Biochemist: An arginine on one of the target's helices sits among several side chains of our antibody Fv. The target is a winged helix-turn-helix domain-containing protein from Pseudomonadota.

Target sequence: MSEIIGTNAGTIWRYLDKHGPTTVAKLIRETGVDEKTIQRSIGWLAQEDKVTIELVNRAETIALK

Starting Fv: VH: QVQLQQSGAELVRAGSSVKMSCKASGYTFDDYLMNWVKQRPGQGLEWIGYINPKNGQASYNEKFKGKTTLTVDRSSSTAYMQLRSLTSEDAAVYFCAREDLLLLAEIDEKSISWGQGTTLTVSS VL: DIQMTQTTSSLSASLGDRVTISCRASQDIIKFLNWYQQKPDGTVKLLIYYTDSLQSGVPSRFSGSGSGTDYSLTISNLEHEDIATYFCQQDLGDGWTFGGGTKLEIK

Folding the sequences together gives this model.
């Protein structure tokens, strides 16, 4: 469980570094991973102070700090 | 080489159901999403939904919930789309489209491969 | 729902010309914009993803640009094989939405 969360957190970080801000919906689609696991991986990055989380047009938007 | 071979044209009576297929080859079926797209004659493209073959979970455009069911058969690398309660509004060409997952592709190289389409005609 | 608009439904040009096809989103899509080509026989392929990234195997005479709500596809040095309908598509939201398409004909 935590290994999967950490691996996906790294994948999300690389995606954000390459493409800039994106939405949770886009991350779920692009990783093929369920929303709960994606949200936990975002939480991992947020706990490490690596991302901002903002609501933009009702879409949860994630960006690197 | 990625190939998506869709089932042949269908002529189906209004009120009936139809199930069309998209057989995949040249890649690991479980590792990519399968999207379905509708195109009515002379019109644009409308997204129906996708299915993740690894876990069988589908996500639908709200307009197509209740109209469509997406399934996969992993052993034959085939995706299926069922349309129910057919009307003249369902007459269209339907495409399957394979979509890369982030974990499997270099971030620099997105790939979306399309099948040849299945034509559905609805008779009254 | 994110609506995509291509106001030009058809376009006629000469071999060797440079054409630009426009696409507008109903909200900021943060460059999550793809372009597809549909040939007259119905086959569809991805040309450009993420606004300006060229799909492998697509000629460099195709290019994309834009940000926010306004995006465009440019085809330079038109060739006969470019006769097709071109669709923009957003992939930021919960699902894909497409523009209405721009049919390109060569005189």
């Amino acid at each position: 469980m935590s290994e999967i969360i950490g691996t996906n957190a790294g994948t999300i970080w690389r995606y954000l570094d390459k493409h800039g801000p994106t939405t949770v919906a886009k991350l779920i689609r692009e990783t093929g991973v369920d929303e709960k696991t994606i949200q936990r991986s975002i939480g991992w990055l947020a706990q490490e102070d690596k991302v901002t989380i903002e609501l933009v047009n009702r879409a949860e938007t994630i960006a690197l700090k | 080489q990625v190939q998506l071979q869709q089932s042949g044209a269908e002529l189906v009576r209004a009120g009936s159901s139809v199930k069309m297929s998209c057989k995949a080859s040249g890649y690991t079926f479980d590792d990519y999403l399968m999207n379905w797209v509708k195109q009515r004659p002379g019109q644009g493209l409308e997204w129906i939904g996708y299915i993740n073959p690894k876990n069988g979970q589908a996500s639908y455009n709200e307009k197509f919930k209740g109209k469509t069911t997406l399934t996969v058969d992993r052993s034959s690398s085939t995706a299926y789309m069922q349309l129910r309660s057919l009307t003249s509004e369902d007459a269209a060409v339907y495409f399957c489209a394979r979509e890369d997952l982030l974990l499997l592709a270099e971030i620099d190289e997105k790939s979306i491969s399309w099948g040849q389409g299945t034509t559905l005609t609805v008779s009254s | 729902d994110i609506q995509m608009t291509q106001t030009t439904s058809s376009l006629s040009a000469s071999l060797g010309d440079r054409v630009t096809i426009s696409c507008r989103a109903s909200q900021d899509i943060i460059k999550f914009l793809n372009w597809y080509q549909q040939k007259p026989d119905g086959t569809v392929k991805l040309l450009i993803y993420y606004t300006d990234s060229l799909q492998s195997g697509v000629p460099s005479r195709f290019s994309g640009s834009g940000s926010g709500t306004d995006y465009s596809l440019t085809i330079s040095n038109l060739e006969h094989e470019d006769i097709a309908t071109y669709f923009c598509q957003q992939d930021l939201g919960d699902g894909w939405t497409f523009g209405g398409g721009t049919k390109l004909e060569i005189k």

Structural biologist: That is R29. Numbering is sequential along each chain; binder residues carry HC or LC for heavy or light chain, and unprefixed residues are the target's. The structures here are computed, not measured, so every effect on binding is a prediction.

Biochemist: With the start as our working design, is binding lost with LC Y50→R and LC D91→S?

Structural biologist: Yes, predicted binding declines. LC Y50 hydrogen-bonds to the H19 backbone, while LC D91 makes a salt bridge and a backbone hydrogen bond with K26. The variant has no reliable pose. Serine cannot supply that negative charge, though either substitution could be responsible.

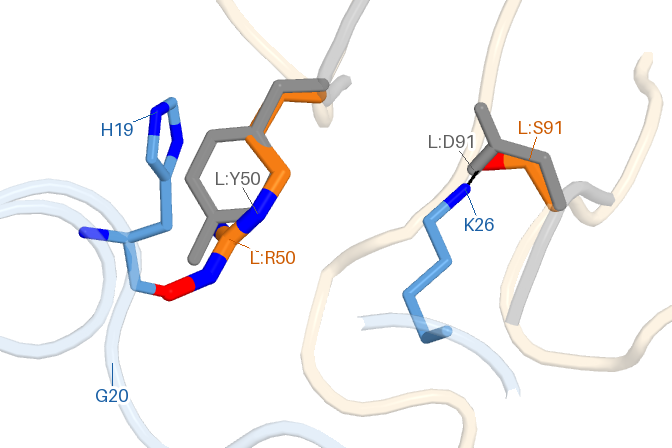
LC Y50→R and LC D91→S with H19, G20 and K26, showing old side chains in gray, new ones in orange and target residues in blue. Each close-up shows one of several predicted models, with close polar atoms joined by dashes; the text goes by what most predictions agree on, which may be fewer bonds.

Biochemist: HC E99→N, HC L102→I and HC L103→Q: keep or toss?

Structural biologist: Toss; modelled binding worsens. In CDR-H3, HC E99 pairs with R29 and HC L103 touches T11. HC L102 nestles against T11, Y15, E30 and T31, with a backbone-to-backbone hydrogen bond to E30. The new placement is uncertain, but losing the charge opposite R29 plausibly contributes.

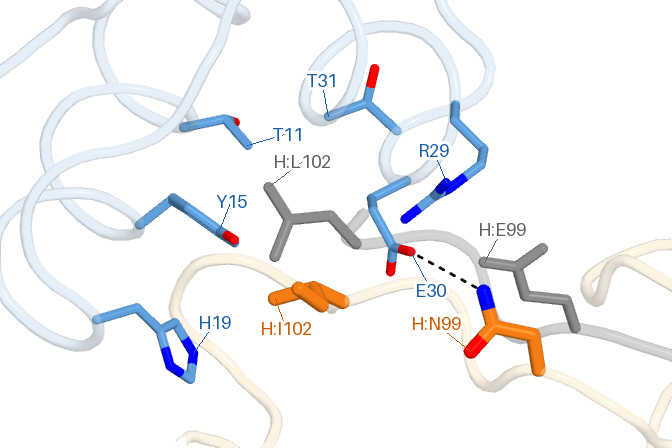
HC L102→I and HC E99→N with T11, Y15, R29, E30 and T31.

Biochemist: Is binding worse or better with HC Y50→Q, HC L102→I and HC D108→E?

Structural biologist: Worse, by prediction, with no trustworthy pose. Glutamine removes the HC Y50 ring lying against R29, isoleucine reshapes the contact near Y15, and glutamate lengthens the acid that pairs with K18. Their effects can't be separated.

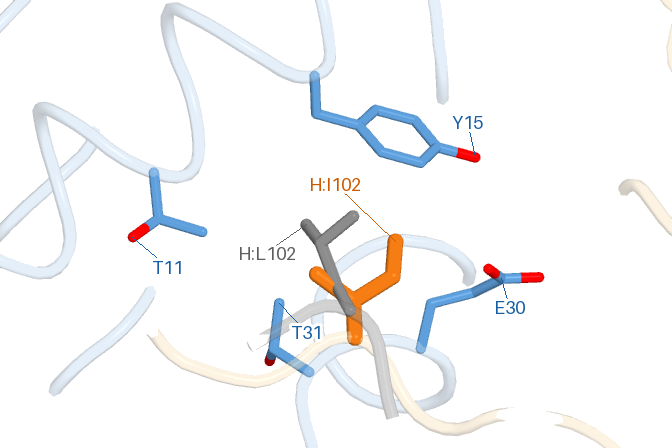
HC L102→I with T11, Y15, E30 and T31.

Biochemist: Pick the word for HC N52→T with LC D91→L: stronger or weaker?

Structural biologist: Weaker in the model, and the complex is poorly defined. Threonine may not reproduce the hydrogen bond from HC N52 to the G32 backbone, and leucine offers K26 no countercharge.

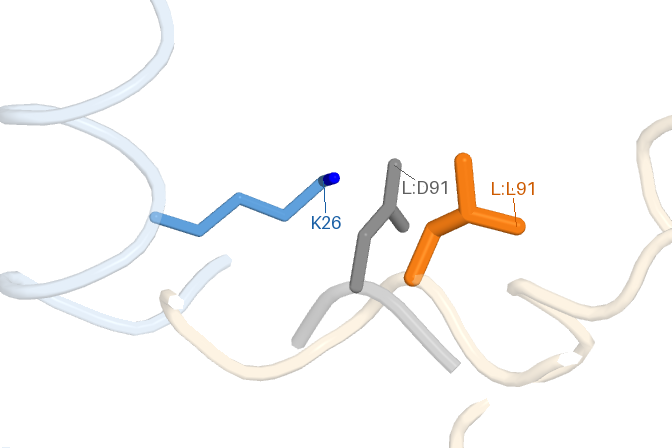
LC D91→L with K26.

Biochemist: Should I prioritize HC L33→K, HC Y50→M and HC L102→S?

Structural biologist: No, deprioritize them; expected binding falls. HC L33 and HC Y50 both rest against R29, which a lysine could repel. Serine also strips nonpolar surface from HC 102. Without a dependable pose, these remain inferences.

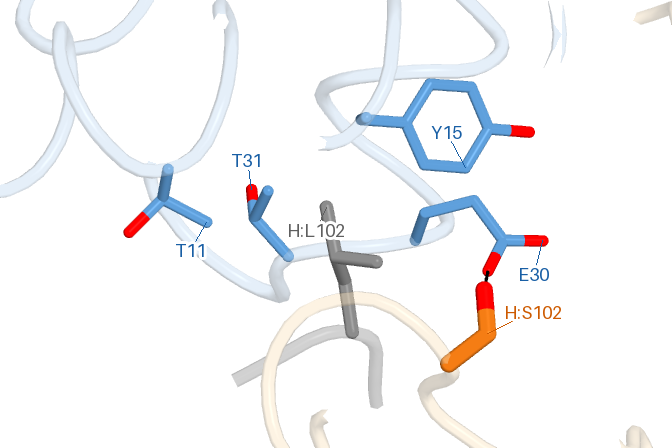
HC L102→S with T11, Y15, E30 and T31.

Biochemist: Is binding lost with HC L101→H, HC I107→E and LC Y50→H?

Structural biologist: No, it's predicted to be roughly preserved. HC L101 lies against E30 and G32, whereas histidine only grazes them and T31. HC 107 loses its faint contact with K18, and LC H50 brushes H19 without the hydrogen bond. These contacts seem dispensable in this combination, but the working design stays.

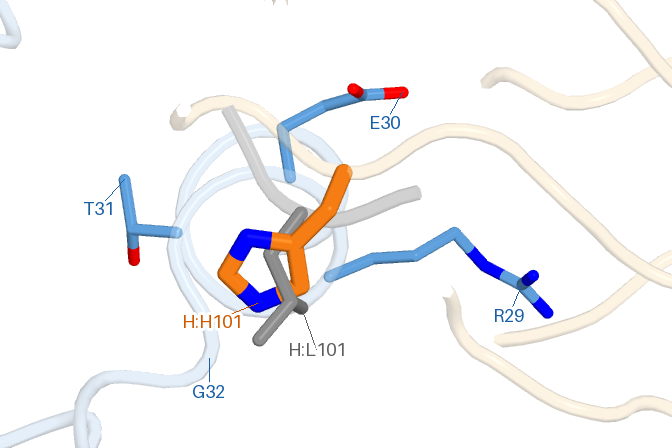
HC L101→H with R29, E30, T31 and G32.

Biochemist: Keep or toss LC F32→Y, LC D91→K and LC G93→L?

Structural biologist: Toss; computed binding worsens, and no clear pose emerges. LC F32 fits against Y15, T22 and K26, and LC G93 skims A25, so both substitutions add bulk near the target. Lysine at LC 91 also turns attraction to K26 into likely repulsion.

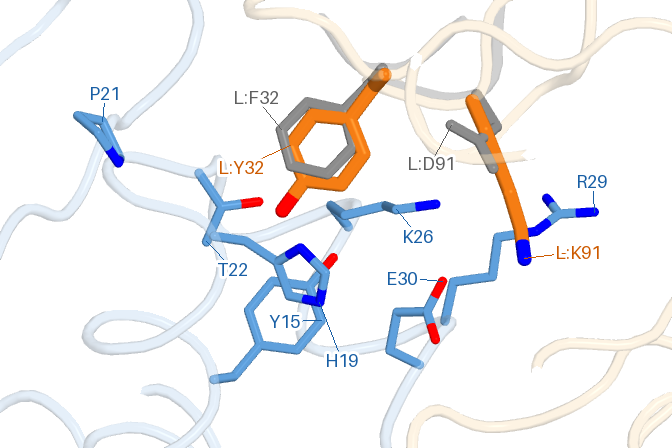
LC F32→Y and LC D91→K laid onto the earlier design's pose, with Y15, T22, K26 and E30.

Biochemist: Worse or better with HC D108→Y and LC D91→W?

Structural biologist: Worse, the model says. Both aspartates form salt bridges, to K18 and K26 respectively, and bulky neutral rings cannot replace that charge. Where the rings would settle is unclear.

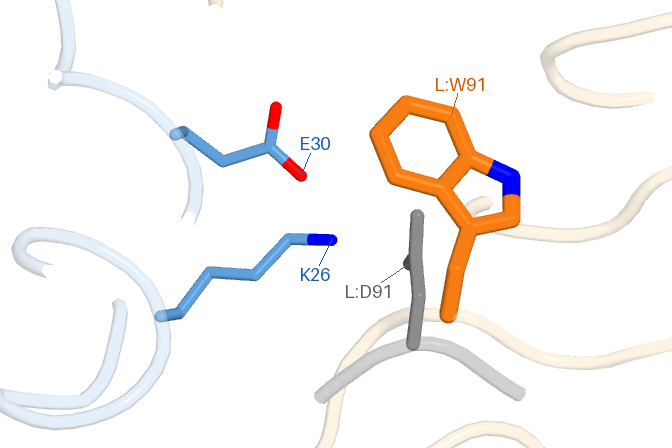
LC D91→W with K26 and E30.

Biochemist: Stronger or weaker with HC E99→P, HC L101→I and LC D91→Y?

Structural biologist: Weaker, as predicted binding goes, with no convincing arrangement. The acids facing R29 and K26 both disappear. Proline may also constrain CDR-H3, while isoleucine changes the shape presented to E30 and G32.

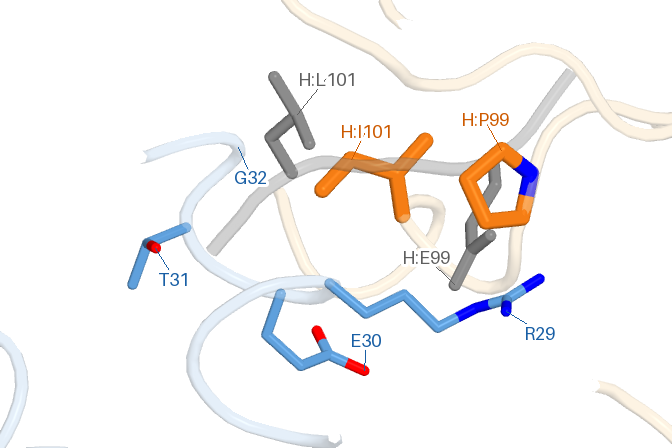
HC L101→I and HC E99→P laid onto the earlier design's pose, with R29, E30, T31 and G32.

Biochemist: Should I prioritize HC D100→G, LC Q27→T and LC Y50→G?

Structural biologist: No; modelled binding falls and the pose becomes unreliable. HC D100 and LC Q27 make only glancing contact with E30 and N57, respectively. Removing the ring beside H19 might matter, as might the flexibility of two new glycines.

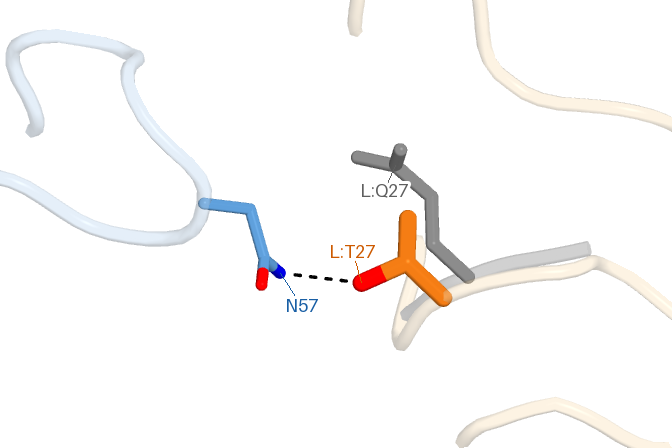
LC Q27→T with N57.

Biochemist: Do we lose binding with HC Y50→E and HC I107→S?

Structural biologist: No, it's expected to stay about level. Glutamate exchanges ring contact with R29 for a salt bridge, and serine loses the light touch on K18. Elsewhere, HC N52 loses its bond to G32 and LC W96 its contact with R29. Gains and losses may cancel, and neither substitution is carried forward.

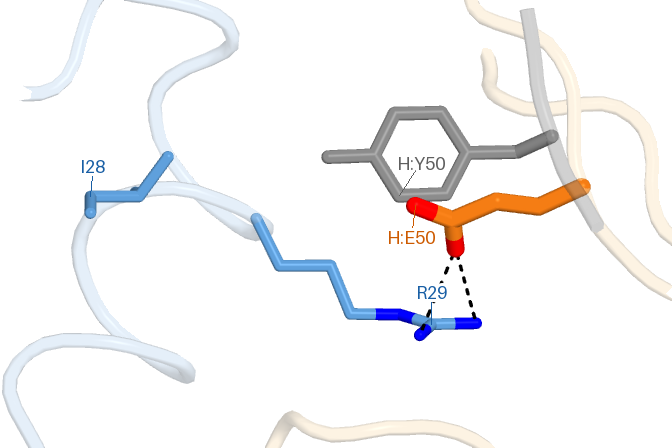
HC Y50→E with I28 and R29.

Biochemist: HC L33→H and LC D91→Y: keep or toss?

Structural biologist: Toss; predicted binding worsens. A more polar ring replaces the leucine against R29, and K26 again loses its acidic partner. The model can't place this variant with confidence.

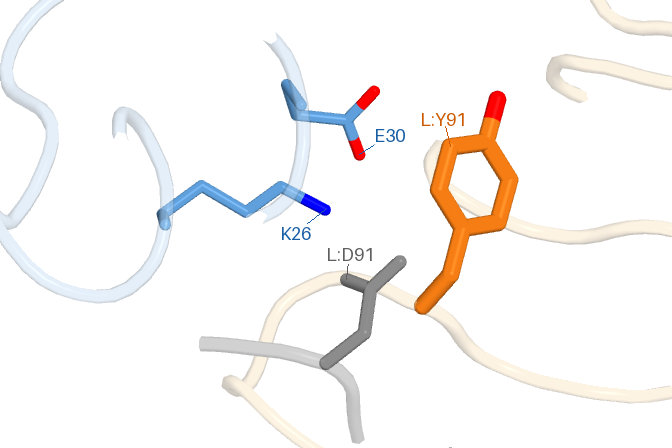
LC D91→Y with K26 and E30.

Biochemist: Is binding worse or better with HC L102→Y and LC D91→Q?

Structural biologist: Worse in the prediction, and the pose is unresolved. Tyrosine may crowd leucine's space among T11, Y15, E30 and T31. Glutamine can hydrogen-bond but cannot form the K26 salt bridge.

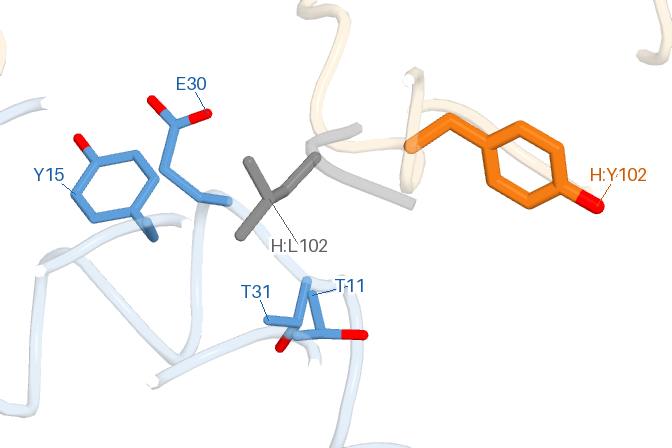
HC L102→Y laid onto the earlier design's pose, with T11, Y15, E30 and T31.

Biochemist: Stronger or weaker with LC I30→L and LC Y50→F?

Structural biologist: Much stronger, by prediction. LC I30 only skims P21, whereas leucine settles against it. Phenylalanine trades the hydrogen bond to the H19 backbone for close contact with that residue. This patch seems to favor well-fitted nonpolar surface, though the credit belongs to the pair. Both enter the working design.

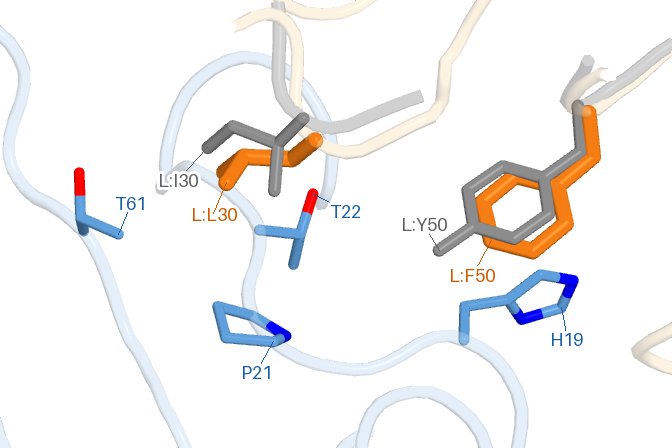
LC I30→L and LC Y50→F with H19, P21, T22 and T61.

Biochemist: Should I prioritize HC Y50→N, HC I107→V and LC D91→E?

Structural biologist: No; expected binding falls sharply. Asparagine hardly reaches R29. HC I107 now lies against R14 and Y15, and the shorter valine loses both. LC E91 retains the bonds to K26 and LC L30 gains T22, but HC E99, HC L101 and HC L102 lose close packing with R29, G32 and T11, respectively. Keeping the K26 salt bridge apparently cannot offset a looser heavy chain.

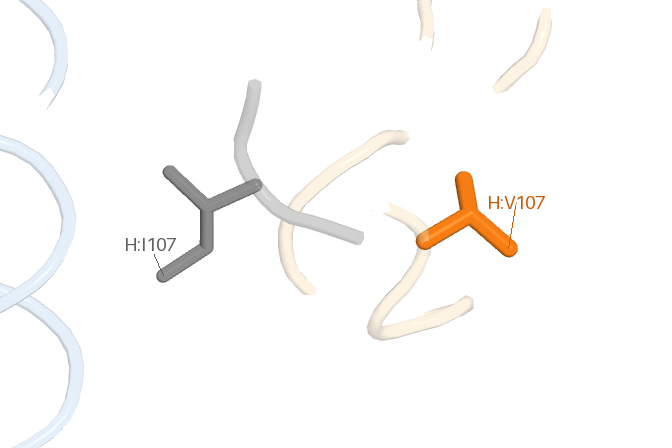
HC I107→V, with the old binder laid onto the new pose and no target residue close enough to draw.

Biochemist: Is binding lost with HC E106→G and LC L92→T?

Structural biologist: No, the model has it improving, so both join the working design. HC 106 has no persistent target contact before or after. LC T92 keeps the backbone hydrogen bond to T23 but gives up leucine's packing there. The contacts don't explain this gain.

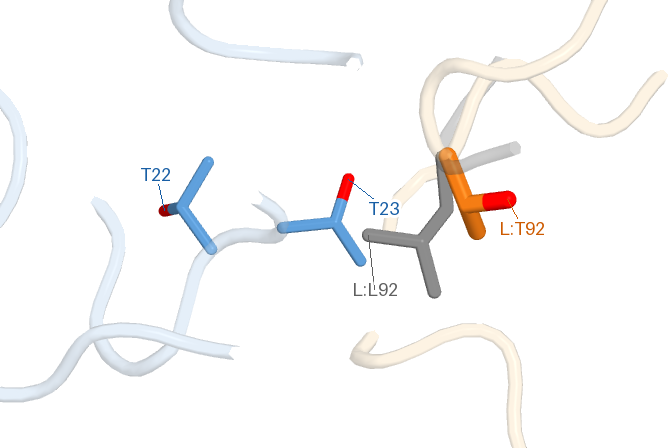
LC L92→T with T22 and T23.

Biochemist: Keep or toss HC Y50→F, HC L102→V and HC L103→H?

Structural biologist: Keep all three; computed binding improves. Phenylalanine preserves the ring against R29. Valine gives up T11 and T31 but holds Y15, E30 and the backbone bond. HC L103 has no stable contact by now, and histidine grazes T31. LC D94 also gains contact with A25 and a backbone hydrogen bond to R29, so a subtle reseating may be what helps.

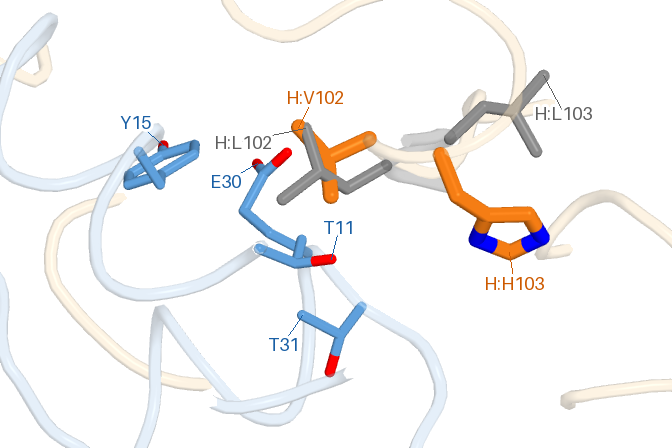
HC L102→V and HC L103→H with T11, Y15, E30 and T31.

Biochemist: Worse or better with HC N35→E and HC N52→D?

Structural biologist: Far worse, the prediction says. HC 35 turns its hydrogen bond with R29 into a salt bridge, while HC 52 loses its remaining slight contact with G32. HC I107 loses K18, and LC D94 loses both new contacts. With HC E99 already pairing with R29, extra acid may disturb the fit. The working design stays.

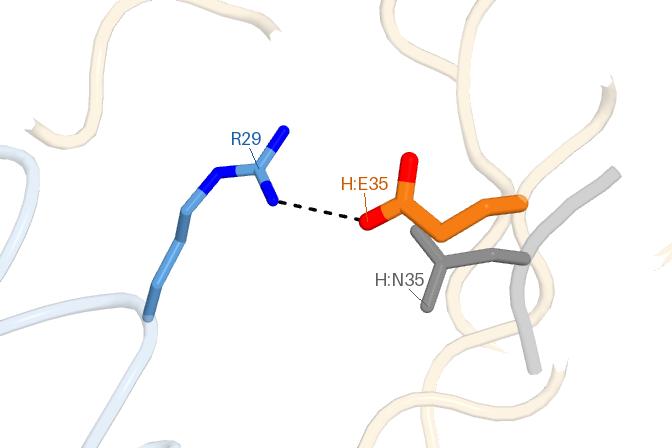
HC N35→E with R29.

Biochemist: Which design comes out best?

Structural biologist: The one with HC Y50→F, HC L102→V, HC L103→H, HC E106→G, LC I30→L, LC Y50→F and LC L92→T. Its interface is modelled with confidence, and its predicted binding is far better than the start's.

Final Fv: VH: QVQLQQSGAELVRAGSSVKMSCKASGYTFDDYLMNWVKQRPGQGLEWIGFINPKNGQASYNEKFKGKTTLTVDRSSSTAYMQLRSLTSEDAAVYFCAREDLVHLAGIDEKSISWGQGTTLTVSS VL: DIQMTQTTSSLSASLGDRVTISCRASQDILKFLNWYQQKPDGTVKLLIYFTDSLQSGVPSRFSGSGSGTDYSLTISNLEHEDIATYFCQQDTGDGWTFGGGTKLEIK

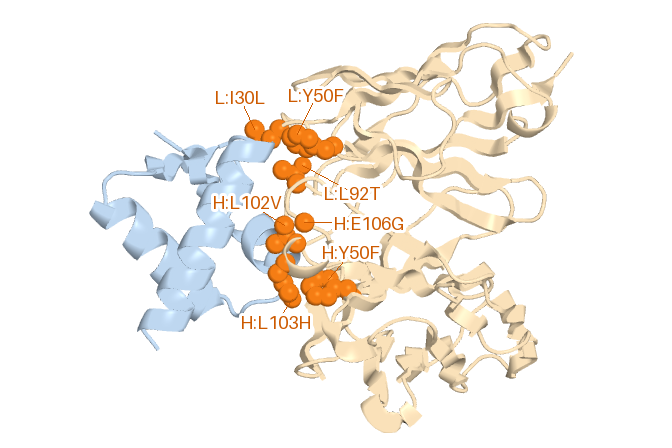
The whole final complex, with the target pale blue, the binder pale orange and side chains that differ from the start as orange spheres.

Biochemist: So what does this target want from a binder?

Structural biologist: The predictions favor surrounding R29 with rings at HC F50 and LC W96, a neutral hydrogen-bond partner at HC N35 and an acid at HC E99. They favor LC D91 opposite K26 and HC K110 opposite E30, along with backbone hydrogen bonds from HC V102 to E30, LC T92 to T23 and LC D94 to R29.

They also favor fitted nonpolar side chains: LC L30 at P21, LC F50 at H19, LC F32 among Y15, H19, T22 and K26, and HC I107 along R14, Y15 and K18. At HC 102, leucine and valine both appear in favored designs, while those with isoleucine, serine or tyrosine fare worse.

The predictions argue against replacing LC D91 or HC E99, and against assuming that another salt bridge to R29 helps. Every design changes several residues at once, so these preferences are inferred from combinations.